Target, a DUF1090 domain-containing protein from Betaproteobacteria: MKRSVWCLSAVLSVMALPAWADNPACQYRAAEIQNQINYARQHGNVHRERGLERALANVQMHCRDADLLRDVQEDIREQEEDIQERLDEIAEKRAEGRQDKVEKLEKKLERDRAKLEQLQDELKELQALGAQ

Starting antibody Fv, with heavy (H:) and light (L:) chains each numbered sequentially: VH: EVQLVESGGGLVQPGGSLRLSCAASGFTYNYAYMHWVRQSPGKGLEWVARISTYSGSTRYADSVKGRFTISADTSKNTAYLQMNSLRAEDTAIYYCSRQPVFSSSFLLYWGQGTLVTVSS VL: DIQMTQSPILLSASVGDRVTITCRASQDISKKLAWYQQRTNGSPRLLIYSASSLESGVPSRFSGSRSGTDFTLTISSLQPEDIADYYCQQSLMYPYTFGAGTKVEIK

A model of the two together, with the target as the first chain:
Amino acid sequence: MKRSVWCLSAVLSVMALPAWADNPACQYRAAEIQNQINYARQHGNVHRERGLERALANVQMHCRDADLLRDVQEDIREQEEDIQERLDEIAEKRAEGRQDKVEKLEKKLERDRAKLEQLQDELKELQALGAQ
Amino acid sequence: EVQLVESGGGLVQPGGSLRLSCAASGFTYNYAYMHWVRQSPGKGLEWVARISTYSGSTRYADSVKGRFTISADTSKNTAYLQMNSLRAEDTAIYYCSRQPVFSSSFLLYWGQGTLVTVSS
Amino acid sequence: DIQMTQSPILLSASVGDRVTITCRASQDISKKLAWYQQRTNGSPRLLIYSASSLESGVPSRFSGSRSGTDFTLTISSLQPEDIADYYCQQSLMYPYTFGAGTKVEIK
């Protein structure tokens, strides 16, 4: 196997939360709210700044990585089920000779697969942040 | 100061190459999706490419696949768009935009744009 | 690709008017729709995300709504500073796609 350590070196340069932080994906979310607070402050938007400070406190109090993971994994499972149902529909309509319906269903299947791919990307990003 | 600054645009002949840069500064936690979106009178706003600055995963519009490469250097907080085999229809203002990870939908931070003109 | 059909292309109205801009997706995109404002010589600015959620710092006269694949941006009382181009954008799947835009101007 020729996987090199170079693929990982880009990660080490980030001014980031510690890899062992409690709920690291939630801490990323909190850091993004802090970015938005800083942006609002530099533009003098006191009203937005206050709202964002409340949102930050809520995330710090309530966000858990386990919930984020469970939610995306449930979404993936549901999407896989939807894809199987679509495949079954396509097989049924093909057996009935309804090529017009098969073509419409195949377009929907294309969308279903694209959505699954996006959800799988989201899971990879949660896992890369250290979510467990 | 939280900002995105694009650079590297200019005039180039068809078939030529150009590399755009998007420098991000002032962000807490540099992990994000970074996007390129271009705008032209003929086609309006058109999404071009996206990279995760952590995992390195990429996506491209069909119109640029095989010709454009998006990349990122996290040590410099900079995303790049390498544009090869340029065509007249690639003429546009190129914006970079930052999307937080786990945001399912929106391009929140935008740079000022850099103009690319592809002409003989 | 998901096509986003935006109308009208040009909207002329008076200060104080209620104006609406419509965007129709070529297929179901759930609530994965954003609205952007772009002033002359400016960059796009997020107004609405998730079809109806108002971005912080955006005036409350802006609102978004969804009915199936039809999405509407409403400005309840048009102001001079609302002169801009407006775009919808879907993010259900790549490639993300934008509407063609609506230019809003004051009569």
């Amino acid at each position: 196997m020729k996987r090199s350590v170079w693929c990982l070196s880009a990660v080490l340069s980030v001014m980031a939360l510690p890899a062992w932080a409690d709920n690291p994906a939630c801490q990323y979310r909190a850091a993004e709210i802090q970015n938005q607070i800083n942006y609002a402050r530099q533009h003098g938007n006191v009203h937005r700044e206050r709202g964002l400070e409340r949102a930050l406190a809520n995330v710090q109090m309530h966000c858990r990585d386990a919930d984020l993971l469970r939610d995306v994994q449930e979404d993936i499972r549901e999407q896989e089920e939807d894809i199987q149902e679509r495949l079954d529909e396509i097989a049924e309509k093909r057996a009935e000779g309804r090529q017009d319906k098969v073509e419409k269903l195949e377009k929907k299947l294309e969308r279903d697969r694209a959505k699954l791919e996006q959800l799988q990307d989201e899971l990879k990003e949660l896992q890369a942040l250290g979510a467990q | 100061e939280v900002q995105l600054v694009e650079s590297g645009g200019g005039l180039v002949q068809p078939g030529g190459s150009l590399r755009l840069s998007c420098a991000a500064s002032g962000f807490t936690y540099n992990y994000a999706y970074m996007h390129w979106v271009r705008q032209s009178p003929g086609k309006g706003l058109e999404w071009v490419a996206r990279i995760s600055t952590y995992s390195g995963s990429t996506r491209y519009a069909d119109s640029v696949k095989g010709r454009f490469t998006i990349s990122a250097d996290t040590s410099k907080n900079t995303a790049y768009l390498q544009m090869n085999s340029l065509r007249a229809e690639d003429t546009a203002i190129y914006y970079c935009s930052r999307q937080p990870v786990f945001s399912s939908s929106f391009l929140l931070y935008w740079g000022q744009g850099t103009l690319v003109t592809v002409s003989s | 690709d998901i096509q986003m059909t935006q109308s009208p292309i040009l909207l002329s109205a008076s200060v104080g008017d209620r104006v609406t801009i419509t965007c129709r997706a070529s297929q179901d995109i759930s609530k994965k729709l954003a609205w952007y404002q772009q002033r002359t010589n400016g960059s796009p600015r997020l107004l609405i995300y998730s079809a109806s959620s108002l971005e912080s710092g955006v005036p409350s006269r802006f609102s978004g709504s969804r009915s199936g694949t039809d999405f509407t941006l409403t400005i309840s009382s048009l102001q001079p500073e609302d002169i801009a181009d407006y775009y919808c954008q879907q993010s259900l799947m790549y490639p993300y796609t934008f509407g063609a835009g609506t230019k809003v101007e004051i009569k």

Nothing was measured at the bench; all structures and effects on binding were predicted by a model.

## Design 1: H:Thr28 and H:Ser55

Swapping H:Thr28 to Ser and H:Ser55 to Ala ranked worse than the starting design. In CDR-H1, H:Thr28 had rested against target Ala31 and hydrogen-bonded to target Asn35, while H:Ser55 in CDR-H2 had hydrogen-bonded to target Glu125. The variant could not be placed reliably, so the cost of trimming either side chain remained unclear. Neither swap was kept.

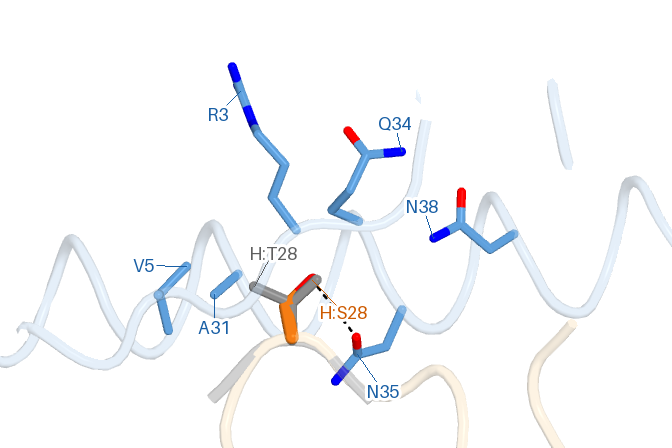
H:Thr28 to Ser near target Ala31, Gln34 and Asn35, with the old side chain in gray, the new one in orange and target residues in blue. These views use one predicted model apiece and draw its polar contacts as dashes; the description keeps to bonds found in a majority of the models.

## Design 2: H:Thr28

H:Thr28 to Ile was predicted to strengthen binding over the starting design. Isoleucine gave up the side-chain hydrogen bond to target Asn35 but kept the backbone one, and it touched target Gln34 as well as Ala31. Elsewhere, H:Ser55 lost its bond to target Glu125. Broader nonpolar contact with the target helix probably outweighed these losses. This became the best design so far.

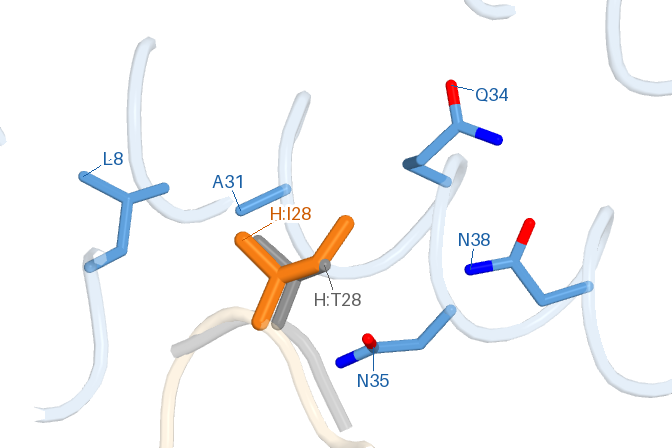
H:Thr28 to Ile beside target Ala31, Gln34 and Asn35.

## Design 3: H:Ile28 and H:Tyr29

With H:Ile28 to Thr and H:Tyr29 to Phe, the modelled interaction got much weaker. The first swap undid the previous gain. The second removed the hydroxyl from a CDR-H1 tyrosine that had contacted target Leu17, Tyr28, Ala31 and Leu129. The size of the drop suggested more than a simple reversal, but there was no dependable structure to explain it. Both swaps were dropped.

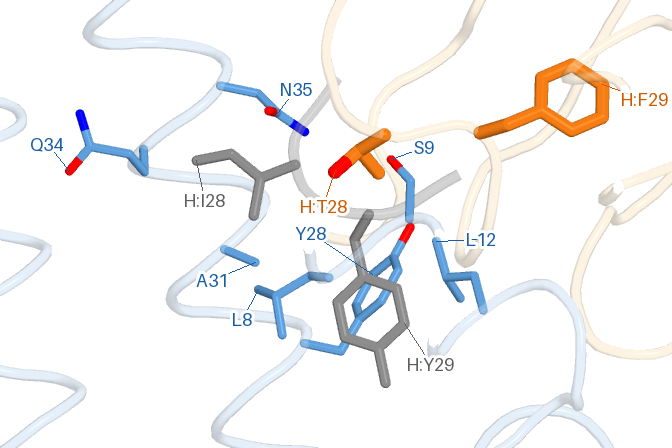
H:Ile28 to Thr and H:Tyr29 to Phe, overlaid on the earlier design's pose near target Tyr28, Ala31 and Asn35.

## Design 4: L:Leu92

L:Leu92 to Tyr ranked far worse than the best design so far. This CDR-L3 leucine had lain against target Arg111. The model found no convincing arrangement for the variant; a rigid, bulkier ring may not have fitted where the leucine did. Leucine stayed.

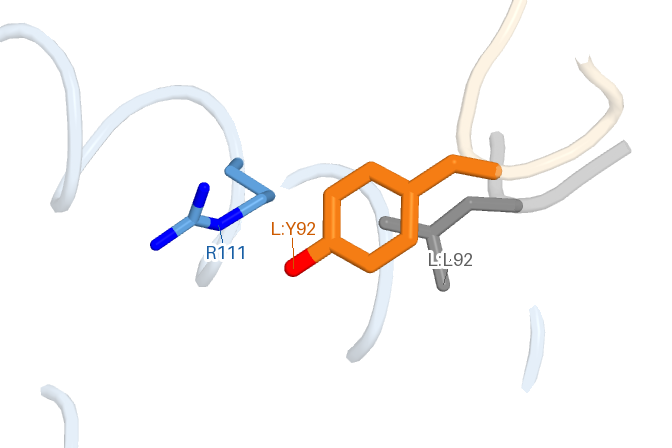
L:Leu92 to Tyr, superimposed on the earlier design's pose beside target Arg111.

## Design 5: H:Ser55

The predicted effect of H:Ser55 to Val was positive. In the best design so far, the serine had no consistent contact with the target, whereas valine sat against target Glu125. Glutamate has a short hydrocarbon stem beneath its charge, which a small nonpolar side chain could plausibly cover. Elsewhere, L:Ser56 gained a backbone hydrogen bond to target Arg48, and H:Tyr29 lost touch with target Leu129. H:Val55 was carried forward with H:Ile28.

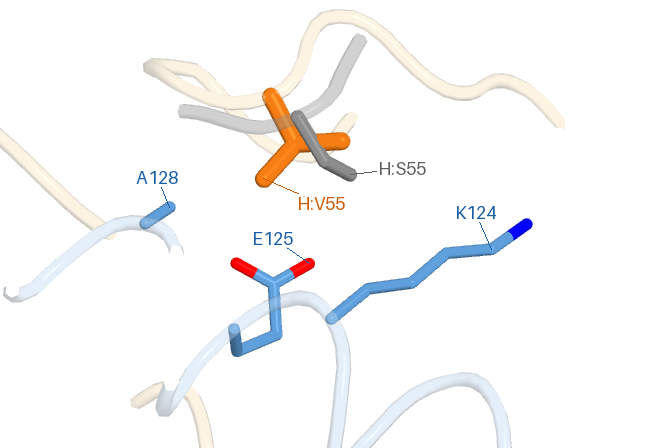
H:Ser55 to Val near target Lys124, Glu125 and Ala128.

## Design 6: H:Phe27 and H:Pro100

H:Phe27 to Asn together with H:Pro100 to Phe made the antibody much less likely to bind, by the model. H:Phe27 in CDR-H1 had leaned on target Asn35, and H:Pro100 in CDR-H3 on target Glu32. One swap removed an aromatic surface, and the other put a large ring in place of a residue that restrains the backbone. Either could have disturbed the fit, but the predicted complex was too uncertain to tell. Neither was retained.

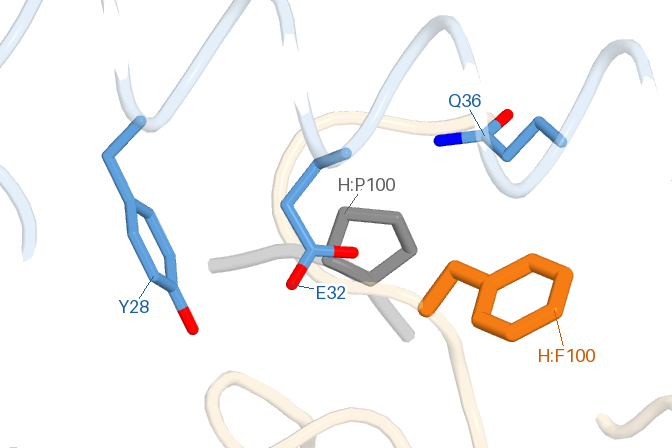
H:Pro100 to Phe near target Tyr28, Glu32 and Gln36.

## Design 7: H:Phe27 and H:Val101

Combining H:Phe27 to Met with H:Val101 to Lys was predicted to weaken binding sharply. H:Val101 in CDR-H3 had nestled against target Tyr28 and Glu125, with a backbone hydrogen bond to that tyrosine. Lysine might seem a natural partner for the glutamate, yet no trustworthy pose emerged. A long, charged chain may have suited this spot poorly, though losing the H:Phe27 ring beside target Asn35 could also have mattered. Both swaps were discarded.

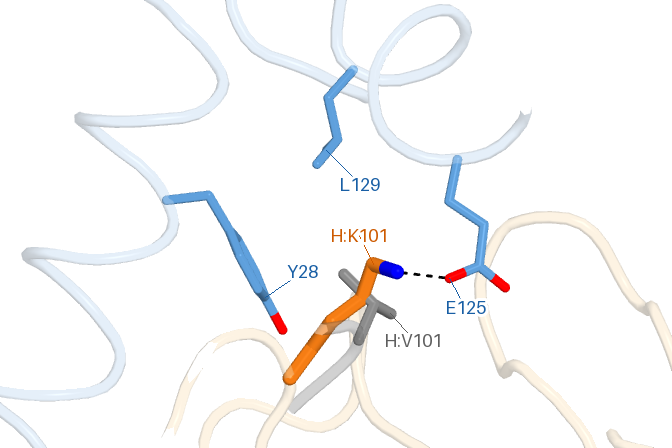
H:Val101 to Lys among target Tyr28, Glu125 and Leu129.

## Design 8: H:Tyr33 and L:Asp28

The design carrying H:Tyr33 to Gly and L:Asp28 to Glu ranked far worse. H:Tyr33 in CDR-H1 had both touched and hydrogen-bonded to target Glu125, and L:Asp28 in CDR-L1 had formed a salt bridge with target Arg111. Glycine removed a whole side chain, while glutamate kept the charge on a longer arm. The first was the more drastic chemical change, but their effects could not be separated and the binding geometry was unresolved. The best design so far stood.

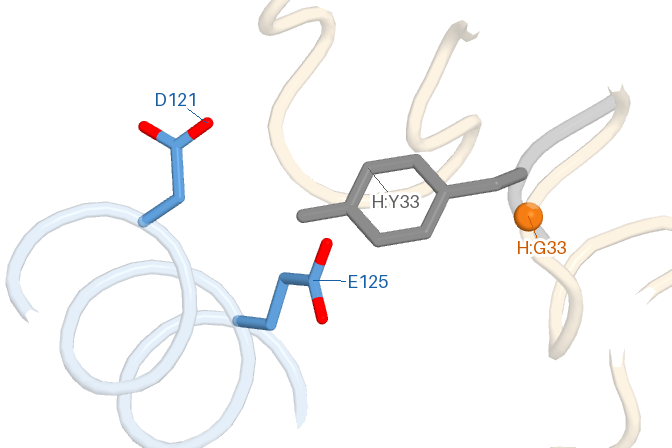
H:Tyr33 to Gly beside target Asp121 and Glu125.

## Design 9: H:Ile28 and L:Met93

H:Ile28 to Tyr and L:Met93 to Asn had a strongly negative predicted effect. Tyrosine kept the contact with target Gln34 and the backbone bond to target Asn35 but no longer covered target Ala31. In CDR-L3, methionine had spanned target Glu110, Arg111 and Ala114, whereas the shorter, polar asparagine only grazed target Lys115.

The antibody also shifted on the target, breaking the salt bridges from L:Asp28 to target Arg111 and from L:Glu55 to target Arg48. Poorer packing at the swapped sites may thus have spread across the interface. Neither swap was kept.

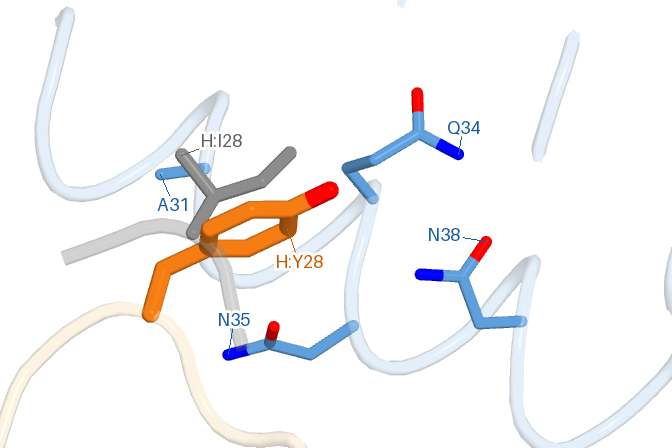
H:Ile28 to Tyr near target Ala31, Gln34 and Asn35.

## Design 10: H:Phe102

After the single swap H:Phe102 to Gly, the modelled interaction became far weaker. This CDR-H3 ring had bridged target Tyr28 on one helix and target Glu122, Leu126 and Leu129 on another. Without it, the model could not settle on a binding mode. The phenylalanine probably served as a hydrophobic anchor, and glycine may also have loosened the loop. H:Phe102 was retained.

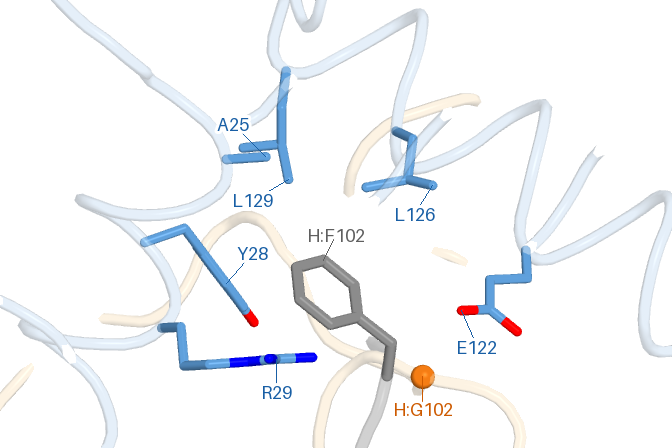
H:Phe102 to Gly, overlaid on the earlier design's pose among target Tyr28, Glu122, Leu126 and Leu129.

## Design 11: H:Tyr29 and H:Leu108

H:Tyr29 to Ser with H:Leu108 to Phe made binding more likely, by the model. Serine still touched target Tyr28 but no longer reached target Ala31. In CDR-H3, leucine had met only target Gln36, while phenylalanine extended to target Tyr39 and Arg48 too. H:Phe102 also picked up target Leu68, and H:Tyr109 lost a hydrogen bond to target Glu32.

An aromatic face suits tyrosine and arginine neighbours, and the smaller serine may have let the loops settle, but neither swap was tested alone. Both entered the best design so far.

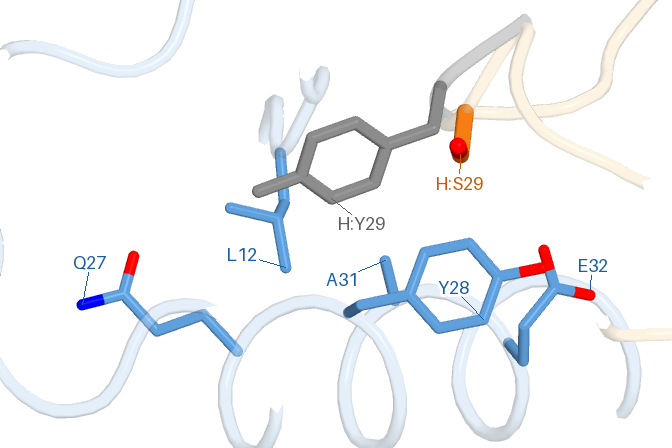
H:Tyr29 to Ser near target Tyr28, Ala31 and Glu32.

## Design 12: H:Phe27 and L:Ser56

Pairing H:Phe27 to Val with L:Ser56 to Tyr ranked far worse. H:Phe27 had still been resting on target Asn35, and L:Ser56 in CDR-L2 on target Arg48. Lost packing at the first site or crowding at the second could have been responsible, but no reliable complex was available to check. Both were set aside.

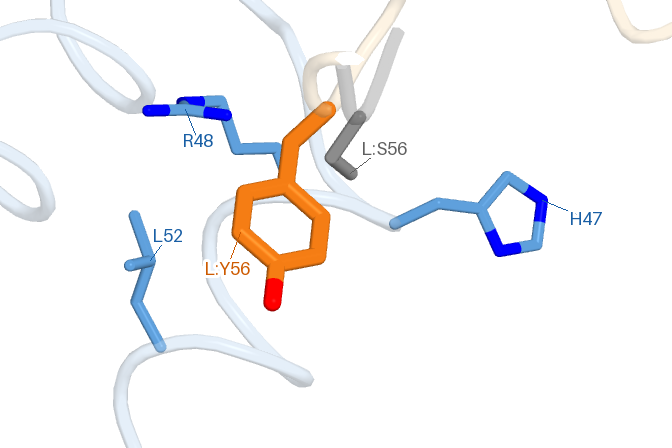
L:Ser56 to Tyr, placed on the earlier design's pose near target His47, Arg48 and Leu52.

## Design 13: H:Tyr54 and H:Ser105

The modelled interaction got stronger with H:Tyr54 to Ser and H:Ser105 to Asp. In CDR-H2, the tyrosine's contact with target Ala128 gave way to a serine hydrogen bond with target Glu125, while H:Tyr31 lost its own bond to that glutamate. Neither serine nor aspartate at H:105, in CDR-H3, made lasting contact with the target.

On the light chain, L:Lys32 gained a hydrogen bond to target Gln118, and L:Leu92 traded target Lys115 for Ala114. A short hydroxyl donor may have suited the glutamate, although an indirect effect of H:Asp105 on its loop was also possible. Both swaps were carried forward.

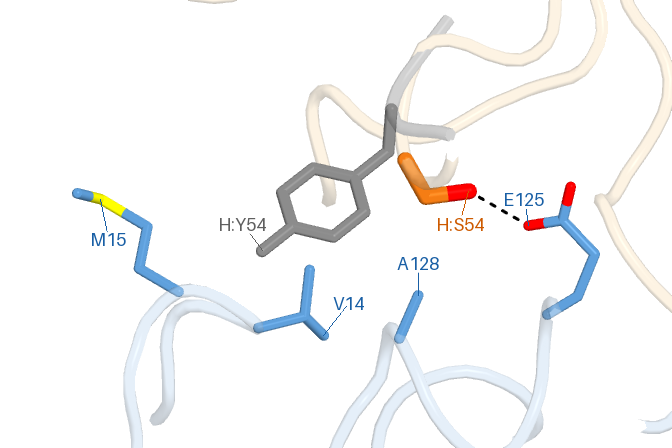
H:Tyr54 to Ser beside target Glu125 and Ala128.

## Design 14: H:Phe27 and H:Tyr31

H:Phe27 to Gly and H:Tyr31 to Met were predicted to weaken binding greatly. Within CDR-H1, methionine preserved the tyrosine's backbone bond to target Tyr28 and its contact with target Leu129, but glycine only brushed target Met15 and Asn35. Nearby, H:Ile28 lost target Ala31, and framework residue H:Val2 lost its contact with target Asn38 and its backbone bond to target Gln42, though H:Glu1 gained target Tyr39. This suggested that the H:Phe27 ring helped position its neighbours, without ruling out a cost from methionine. Neither swap was adopted.

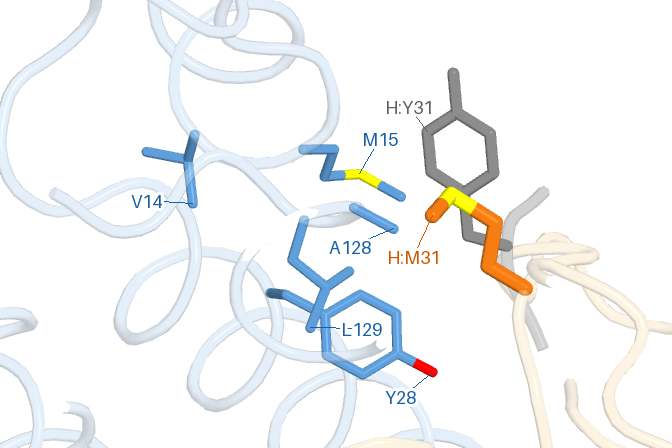
H:Tyr31 to Met near target Tyr28, Ala128 and Leu129.

## Design 15: H:Ser54

H:Ser54 to Thr ranked about the same as the best design so far. Threonine kept the hydrogen bond to target Glu125 and added a contact with target Leu129. Either small hydroxyl side chain appeared to serve, and the extra methyl brought no clear predicted benefit. Serine remained.

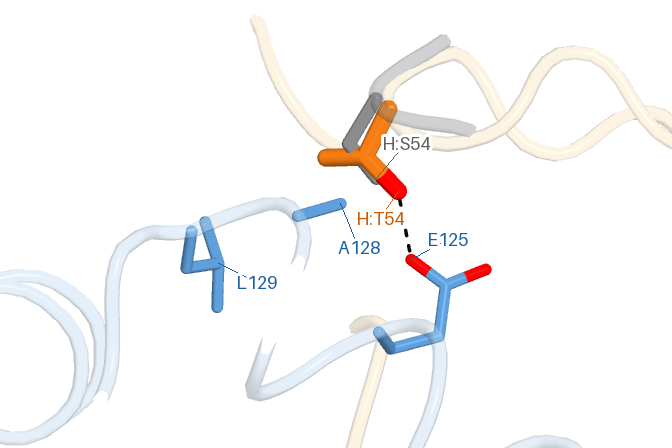
H:Ser54 to Thr beside target Glu125, Ala128 and Leu129.

## Design 16: H:Ser29 and H:Phe102

The predicted effect of H:Ser29 to Ile plus H:Phe102 to Ser was strongly negative. H:Ser29 had touched target Tyr28, while H:Phe102 had been surrounded by target Ala25, Tyr28, Arg29, Leu68, Glu122, Leu126 and Leu129. The variant's placement was uncertain, but a small polar serine seemed unlikely to fill that leucine-rich pocket. This agreed with design 10, although isoleucine may have added its own cost. Both swaps were rejected.

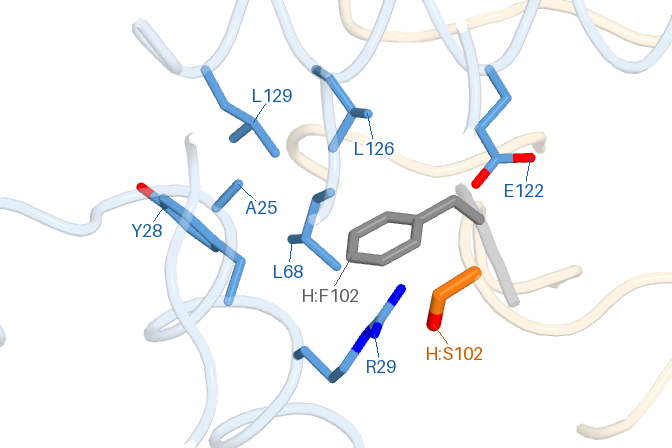
H:Phe102 to Ser among target Tyr28, Leu68, Leu126 and Leu129.

## Design 17: H:Ser52 and L:Ser56

With H:Ser52 to Thr and L:Ser56 to Pro, the model judged binding much less likely. In CDR-H2, threonine kept the hydrogen bond to target Glu125 and added packing against it. Proline still touched target Arg48 but lost the backbone hydrogen bond, consistent with its lack of an amide hydrogen.

L:Met93 gained contact with target Arg111, but H:Phe108 left target Gln36, and the hydrogen bonds from H:Tyr33 to target Glu125 and from H:Ser103 to target Arg29 disappeared. Either swap may have nudged neighbouring loops out of place, and neither was kept.

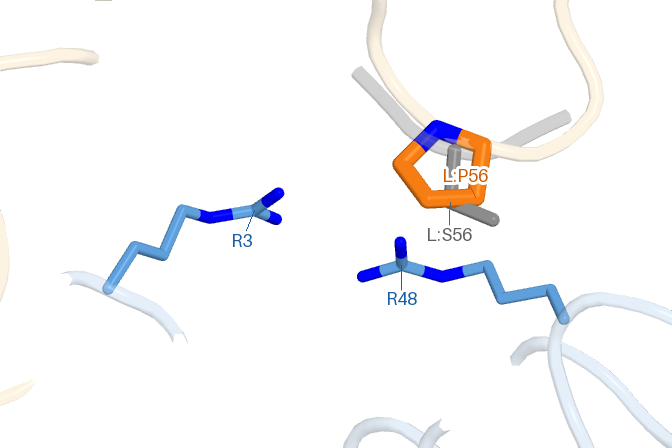
L:Ser56 to Pro near target Arg3 and Arg48.

## The final design

Design 13 was the best overall and ranked far better than the start. It carried H:Thr28 to Ile, H:Tyr29 to Ser, H:Tyr54 to Ser, H:Ser55 to Val, H:Ser105 to Asp and H:Leu108 to Phe, and its interface was predicted with confidence.

Final sequence: VH: EVQLVESGGGLVQPGGSLRLSCAASGFISNYAYMHWVRQSPGKGLEWVARISTSVGSTRYADSVKGRFTISADTSKNTAYLQMNSLRAEDTAIYYCSRQPVFSSDFLFYWGQGTLVTVSS VL: DIQMTQSPILLSASVGDRVTITCRASQDISKKLAWYQQRTNGSPRLLIYSASSLESGVPSRFSGSRSGTDFTLTISSLQPEDIADYYCQQSLMYPYTFGAGTKVEIK

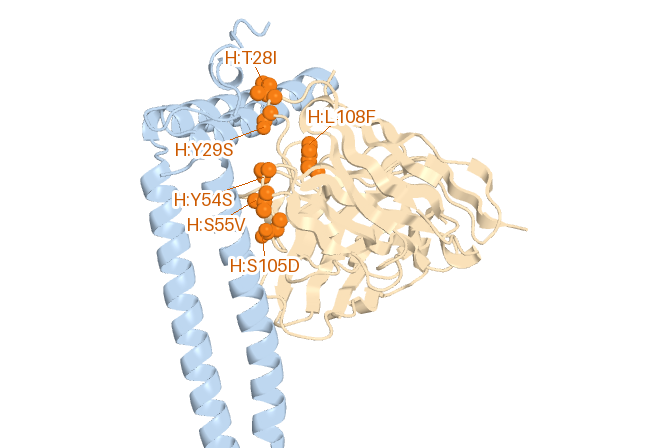
The whole final complex, with the target in pale blue, the antibody in pale orange and side chains that differ from the start as orange spheres.

## What this target wants from a binder

The predictions favored a large hydrophobic ring at H:102, seated between target Tyr28 and the target leucines 68, 126 and 129. Single swaps also supported branched nonpolar side chains on the helix surfaces: H:Ile28 against target Ala31 and Gln34, and H:Val55 against target Lys124 and Glu125. An aromatic H:108 by target Gln36 and Tyr39 was favored jointly with a small H:29.

Among polar contacts, the favored design surrounded target Glu125 with hydroxyls from H:Tyr33, H:Ser52 and H:Ser54. The last arrived together with H:Asp105 and could equally be threonine. Complementary charges completed the site, with H:Arg59 facing target Glu117 and Asp121, H:Arg98 facing target Glu32, L:Asp28 facing target Arg111 and L:Glu55 facing target Arg48.

The clearest things to avoid, by the model, were stripping the ring from H:102 and placing tyrosine at L:92. Every design that replaced H:Phe27 or L:Ser56 also ranked far worse, though always with a second swap. Overall, the predictions favored closer local packing that left the H:Phe102 anchor and the surrounding salt bridges in place.